Student: The target is a LexA family transcriptional repressor from Clostridiaceae, with this sequence: MQEKKDRKLAVLLAIDEFNHKRGYSPTVREIAKLVGVKSSSTVQKYLMDMEVWGMIERQRTLPRALVITDKGKEIIKAYEIVSGKSPGVKTVMSLA

The starting minibinder is: SKLKKLVKLAESVYKKAEKAYKKGDAKAAIKILKKALKKVKKMLKKVKKSDDDDDDEIFFKILKAAYKFFKKLLKRAKKILKAEKKAAKNN

Co-folded model of the target and the binder:
């Protein structure tokens, strides 16, 4: 059931947006704030799952050393296209 | 992949609906969008049956986003059609 909130997509989108706005990657605590999760350990679990699935890479000993992979970028791009948020494509909403 | 197929579906829907809007054919846009919503709803049902797959969880969320946006487009097309019918009555 969806009551067990899976926030991996929300985390991925938050990382991407933060990077585009700031020019550097967010910390775990900044991610937690962006997605509305109180526990940094919960965000760490999402990040570990996302590393296993190949959506991100990180070096846990370095600050802000989180990188979205090509697979992660493909997921973000697909989301932006299908939800009408693609910056390079006019939406039907803006033409209507 | 299933994600690429969804993107292709969305792009096809946007092209066809845009063409219909440019011709002033809100009925055609509604038909295109209703068909697209039926396809996405079928995909949502299929993914729910296999909800233990983490790749399916992300795909499911993206499908829900597509469904929500296609519904927004449909609501706008219906409003345009209603306005066109009102204008035709008031000539």
């Amino acid at each position: 059931m969806q009551e067990k909130k899976d926030r991996k997509l929300a985390v991925l989108l938050a990382i991407d947006e933060f990077n585009h706005k700031r020019g550097y990657s967010p910390t775990v605590r900044e991610i937690a704030k962006l997605v509305g999760v109180k526990s940094s350990s919960t965000v760490q679990k999402y990040l570990m799952d996302m590393e296993v699935w190949g959506m991100i890479e990180r070096q846990r000993t370095l600050p802000r050393a989180l990188v979205i992979t090509d697979k992660g970028k493909e997921i973000i791009k697909a989301y932006e296209i299908v939800s009408g948020k693609s910056p390079g494509v006019k939406t039907v909403m803006s033409l209507a | 992949s299933k994600l690429k197929k969804l993107v292709k579906l969305a792009e096809s829907v946007y092209k066809k609906a845009e063409k219909a809007y440019k011709k002033g054919d809100a009925k055609a846009a509604i038909k295109i969008l209703k068909k697209a919503l039926k396809k996405v709803k079928k995909m949502l049902k299929k993914v729910k049956k296999s909800d233990d797959d983490d790749d399916d969880e992300i795909f499911f969320k993206i499908l829900k986003a597509a469904y929500k946006f296609f519904k927004k487009l449909l609501k706008r097309a219906k409003k345009i059609l209603k306005a066109e019918k009102k204008a035709a009555k008031n000539n």

All structures and binding effects discussed here are predicted by computer, not measured in a laboratory.

What does the binder change I80T do?

Tutor: It is expected to help. I80, in the binder's third helix, rests against target A96, whereas the smaller, polar threonine only grazes it. Binder Y21 gains contact with target L95, and binder Y14 loses a hydrogen bond to the backbone of target V82. These contacts do not clearly explain the gain. This variant becomes the template, the design on which further changes are made.

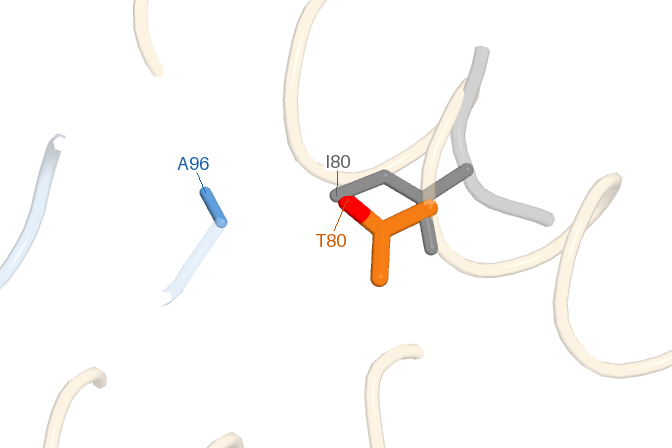
Binder change I80T beside target A96, with the old side chain in gray, the new one in orange and the target in blue. Throughout, dashed lines are the polar contacts of just the one model drawn; only those that persist from model to model count as bonds in the text.

Student: What about L3K, Y21W, K61L and R76K together?

Tutor: They are expected to hurt badly. In the first helix, L3 lies against target I75 and A78, a hydrophobic contact that lysine gives up, and W21 keeps target L95 but loses A96. L61 touches target K5, D6 and L9, but cannot make lysine's hydrogen bond to the D6 backbone. K76 settles by target A96 and drops arginine's bond to the M93 backbone. Binder Y14 also trades its bond to target I81 for one to V82. Any of these could contribute, and the template stays.

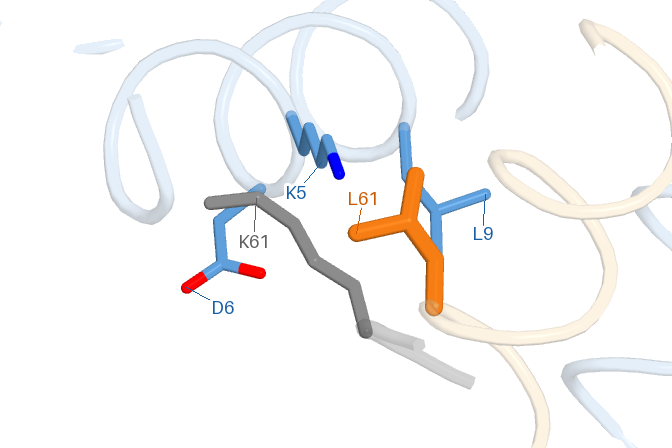
Binder change K61L with target K5, D6 and L9.

Student: And F60Y alone?

Tutor: It is expected to make little difference. Neither ring at this third-helix position keeps in touch with the target, so the added hydroxyl seems to have no partner there. Binder D55 loses contact with target W53 at no evident cost. The template keeps F60.

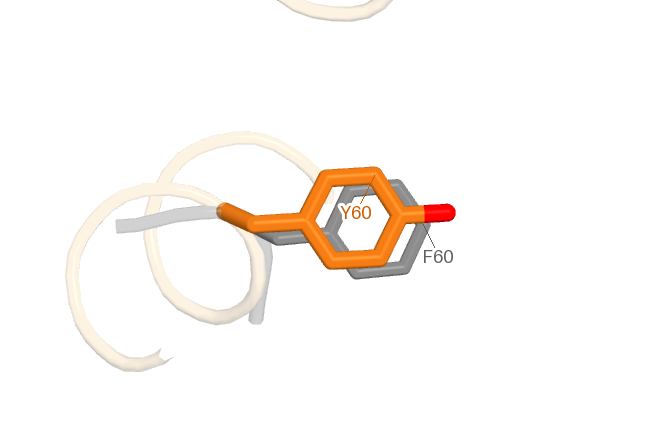
Binder change F60Y, with no target residue near enough to be drawn.

Student: How does Y14W with K72Y fare?

Tutor: The pair is expected to hurt a great deal, and is dropped. Y14, in the first helix, touches target I81 and V89 and hydrogen bonds to the I81 backbone. Tryptophan lies against target G88, V89 and V92 instead, without that bond. Position 72 only brushes target M93 with either side chain, so the loss of tyrosine's hydroxyl at 14 is the likelier cause, though it is not isolated.

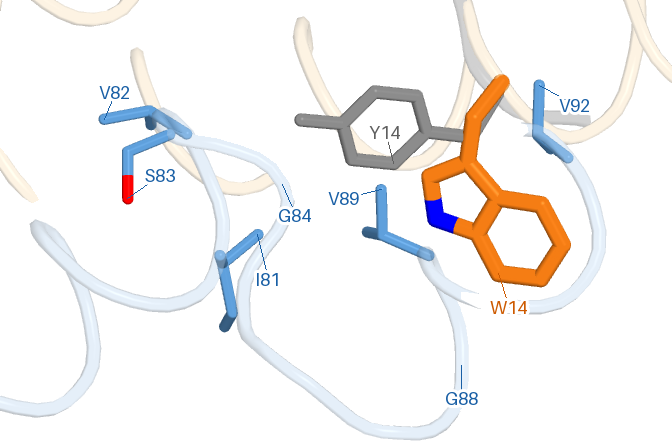
Binder change Y14W with target I81, V82, G88, V89, V92 and their neighbors.

Student: What happens with A66L?

Tutor: This change is expected to hurt. Alanine and leucine both meet target V82 from the third helix. With leucine, binder I62 and Y14 also engage V82, but binder L6 and A10 lose it, and binder L73 leaves target M93. The larger side chain probably crowds a spot that the two helices share. Alanine stays.

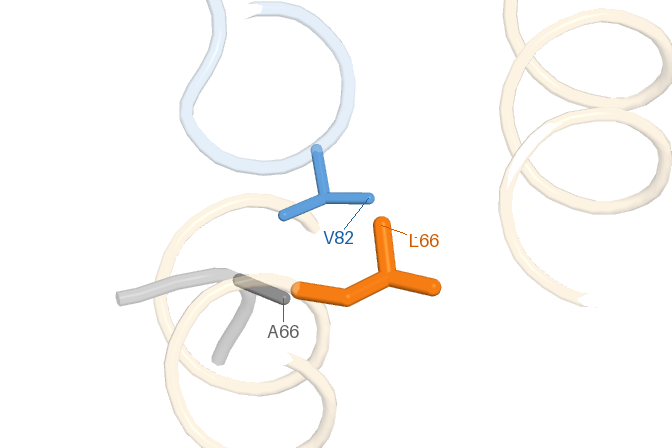
Binder change A66L beside target V82.

Student: What about K22R with K61Q?

Tutor: Together they are expected to help. Arginine at 22 keeps lysine's contact with target L95. Glutamine at 61 preserves the hydrogen bond to the target D6 backbone while leaning against L9, and binder I58 picks up target K8. A neutral hydrogen bond donor may suit this lysine- and arginine-rich stretch of the target, but the credit cannot be divided. Both changes join I80T in the template.

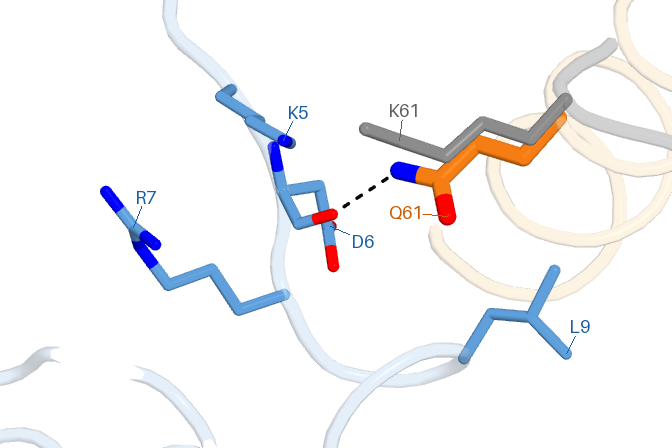
Binder change K61Q with target K5, D6, R7 and L9.

Student: Suppose the changes are K4E, E18R, Y21R and F69D.

Tutor: That set is expected to hurt severely. E4 puts a negative charge near target E74. The arginines at 18 and 21 find no lasting partner, giving up contacts with target T91, V92, L95 and A96. In the third helix, F69 spans target S83, G84, V89 and M93, while aspartate reaches only S83. Binder Y14 also loses target I81. Charged groups plausibly suit this largely nonpolar surface poorly, and none of the changes is kept.

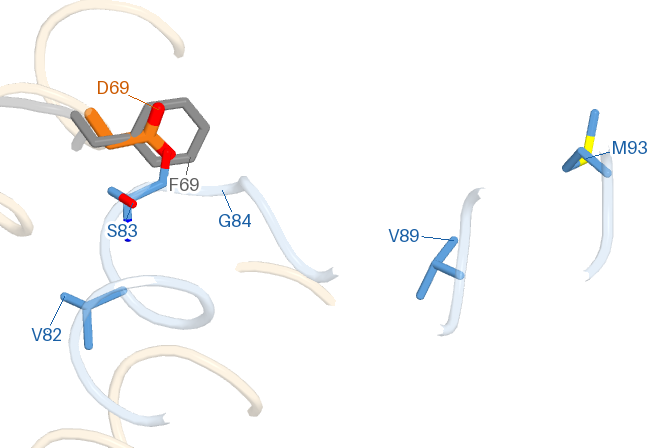
Binder change F69D with target V82, S83, G84, V89 and M93.

Student: And A17F, D53E, F69Y and R76M?

Tutor: This variant is also expected to hurt heavily, so the template stands. F17 makes fuller contact with target V92 than alanine does, Y69 keeps phenylalanine's partners, and binder loop position 53 has no stable contact either way. However, M76 moves to target A96 and cannot bond to the M93 backbone, and binder Y14 loses its bond to target I81. Those lost bonds may outweigh the added packing.

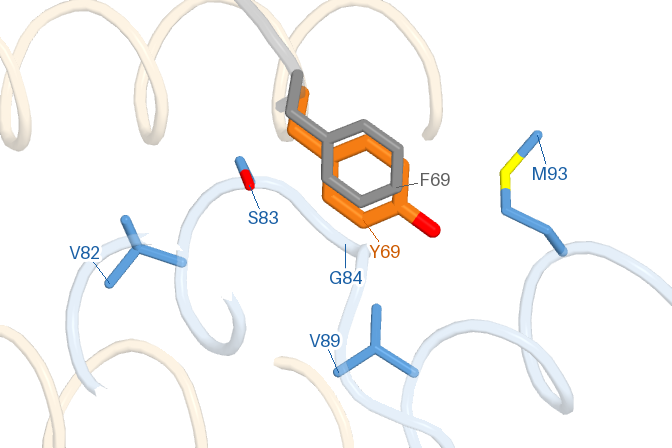
Binder change F69Y with target V82, S83, G84, V89 and M93.

Student: What do Y14V and R76Y do?

Tutor: They are expected to hurt. Valine is too short to reach target I81 and only skims T91. Y76 touches target M93 and A96 but lacks arginine's backbone hydrogen bond. The binder sits differently on the target, perhaps because both bonds are gone, and its R22 loses target L95. Neither change is carried forward.

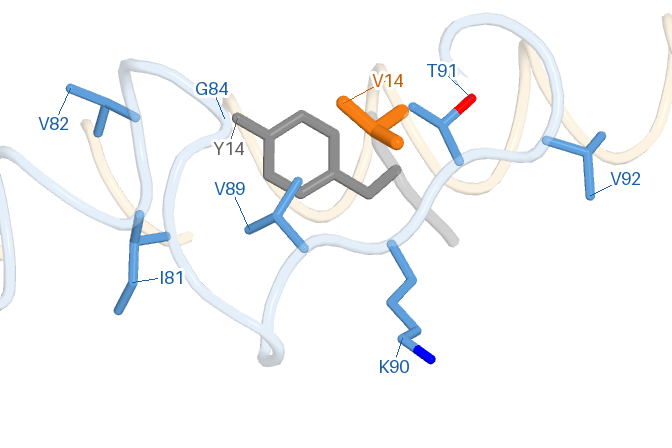
Binder change Y14V with target I81, V89, T91 and their neighbors.

Student: How about D53E, D55E, F69I and R76F?

Tutor: The combination is expected to hurt and is set aside. Binder E53 still has no regular partner, and E55 retains aspartate's contact with target W53 and salt bridge to K71. The larger differences lie further along the third helix: I69 makes only glancing contact with target V82 and S83, and F76 touches A96 with no bond to M93. Binder Y14 again switches from target I81 to V82. Weaker contact around target M93 is a plausible cause.

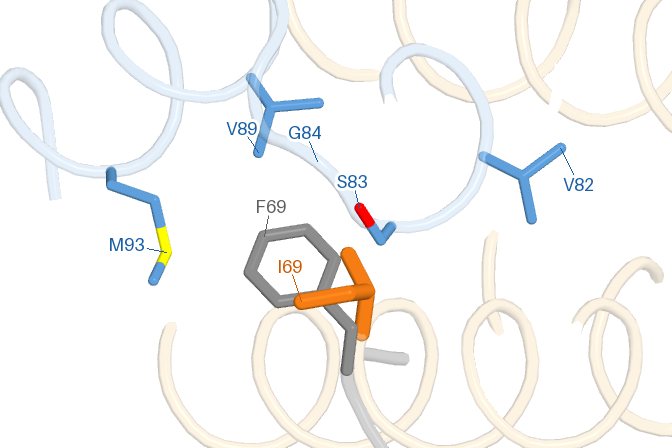
Binder change F69I with target V82, S83, G84, V89 and M93.

Student: What about Y14K with Q61E?

Tutor: These are expected to hurt as well. Lysine hardly reaches target I81 and replaces neither tyrosine's ring contacts nor its hydrogen bond. E61 still touches target L9, but a charged glutamate cannot donate a bond to the D6 backbone. The binder repositions, and its R76 loses the bond to target M93. A new salt bridge from binder E57 to target K8 apparently does not compensate, so the template is unchanged.

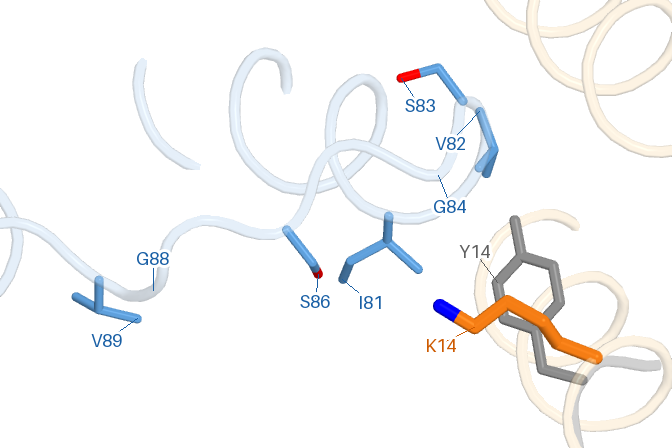
Binder change Y14K with target I81, V89 and their neighbors.

Student: And K48D with Q61I?

Tutor: The pair is expected to hurt, and is not kept. Position 48, in the second helix, stays off the target with either charge. I61 touches target D6 but gives up both the backbone hydrogen bond and L9, while binder I58 moves from target K8 to W53. That points toward position 61, although an indirect effect of D48 remains possible.

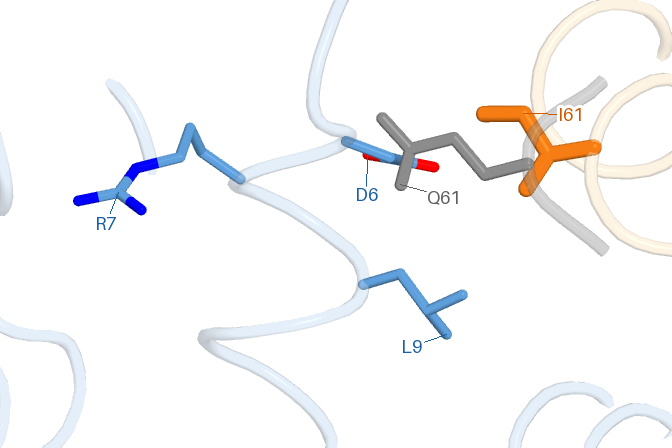
Binder change Q61I with target D6, R7 and L9.

Student: What does F60T do?

Tutor: It is expected to leave binding about the same. Threonine, like phenylalanine, forms no persistent target contact here, so the ring seems to add little to the interface. F60 remains.

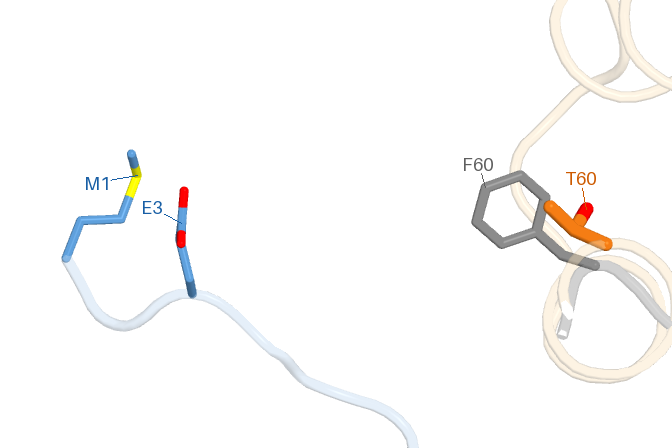
Binder change F60T with target M1 and E3.

Student: And E18S?

Tutor: That change is expected to hurt. Glutamate extends from the first helix along target T91 and L95, whereas serine only brushes V92 and L95. Binder R22 also loses target L95, and binder R76 no longer nestles against target M93. Glutamate forms no salt bridge here, so its reach and shape may be what matter. The template keeps it.

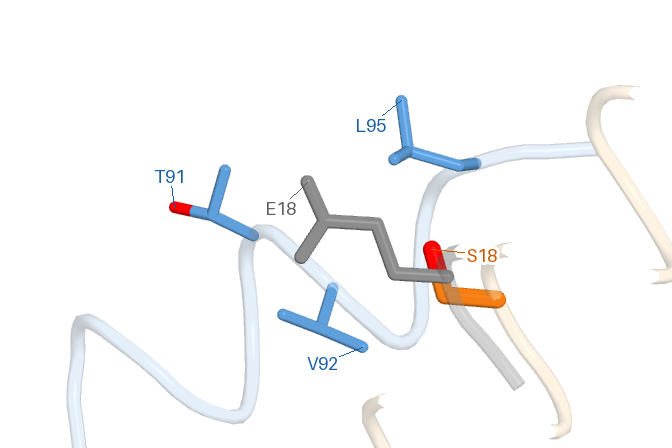
Binder change E18S with target T91, V92 and L95.

Student: What does F60Y do on the present template?

Tutor: Once more, it is expected to have little effect. Position 60 stays clear of the target, and an added contact between binder R76 and target A96 brings no evident gain. The change is not adopted.

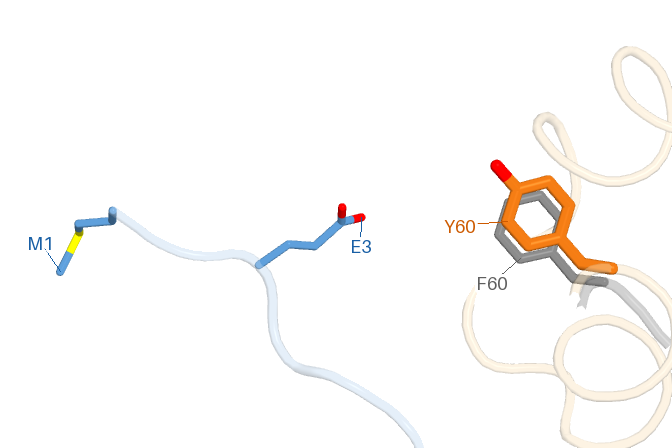
Binder change F60Y with target M1 and E3.

Student: What about A17L, D54A, E57M and F69L?

Tutor: These are expected to help, giving a new template. L17 rests against target V92, which alanine scarcely reaches. A54 and M57 remove two negative charges near target D6. A54 still touches target K8 and W53, though it gives up a salt bridge to K8 and a hydrogen bond to W53, and M57 stays against D6. L69 meets target V82, G84 and V89, letting go of S83 and M93. Less repulsion and better nonpolar fit are reasonable explanations, but no single change can claim the gain.

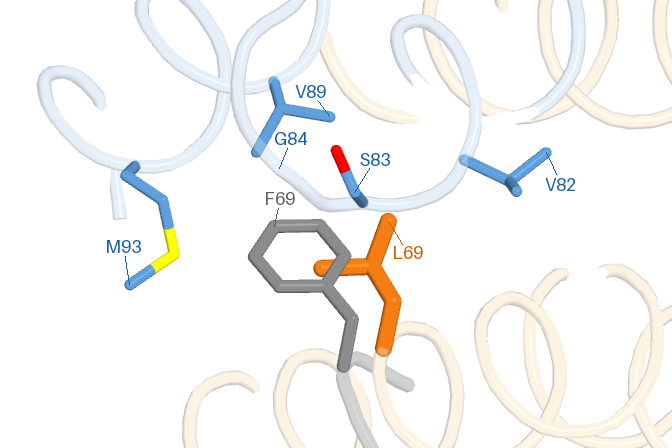
Binder change F69L with target V82, S83, G84, V89 and M93.

Student: Which design is best overall?

Tutor: This last template, carrying A17L, K22R, D54A, E57M, K61Q, F69L and I80T. It is predicted to bind far better than the start, with a confidently modelled interface. Its sequence is: SKLKKLVKLAESVYKKLEKAYRKGDAKAAIKILKKALKKVKKMLKKVKKSDDDADDMIFFQILKAAYKLFKKLLKRAKKTLKAEKKAAKNN

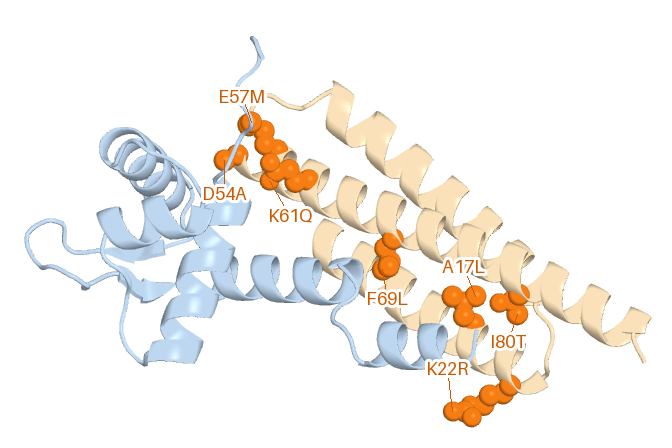
The final complex, with the target in pale blue, the binder in pale orange and side chains that differ from the start as orange spheres.

Student: What does this target want from a binder?

Tutor: The predictions favor a hydrophobic core from the first and third helices. Binder L3, L6, V7, I58, I62, A65 and A66 cover target I75, A78, Y79, I81 and V82, with 66 best kept small. Binder L17, E18, Y21, R22, L69 and L73 cover the target's tail from V89 to A96, where position 18 does better with glutamate than with short serine.

They also favor side chains that hydrogen bond to the target's backbone: Y14 to I81, Q61 to D6 and R76 to M93. Every variant that removes one of these bonds by substitution is expected to hurt, though each carries other changes too. Binder D55 supplies a salt bridge to target K71, neutral residues at 54 and 57 appear to suit the area around target D6, threonine is preferred to isoleucine at 80, and position 60 is tolerant.

The predictions argue against extra bulk at 66 and, less directly, against charged residues at 3, 21 and 69 or acidic ones facing target D6 and E74.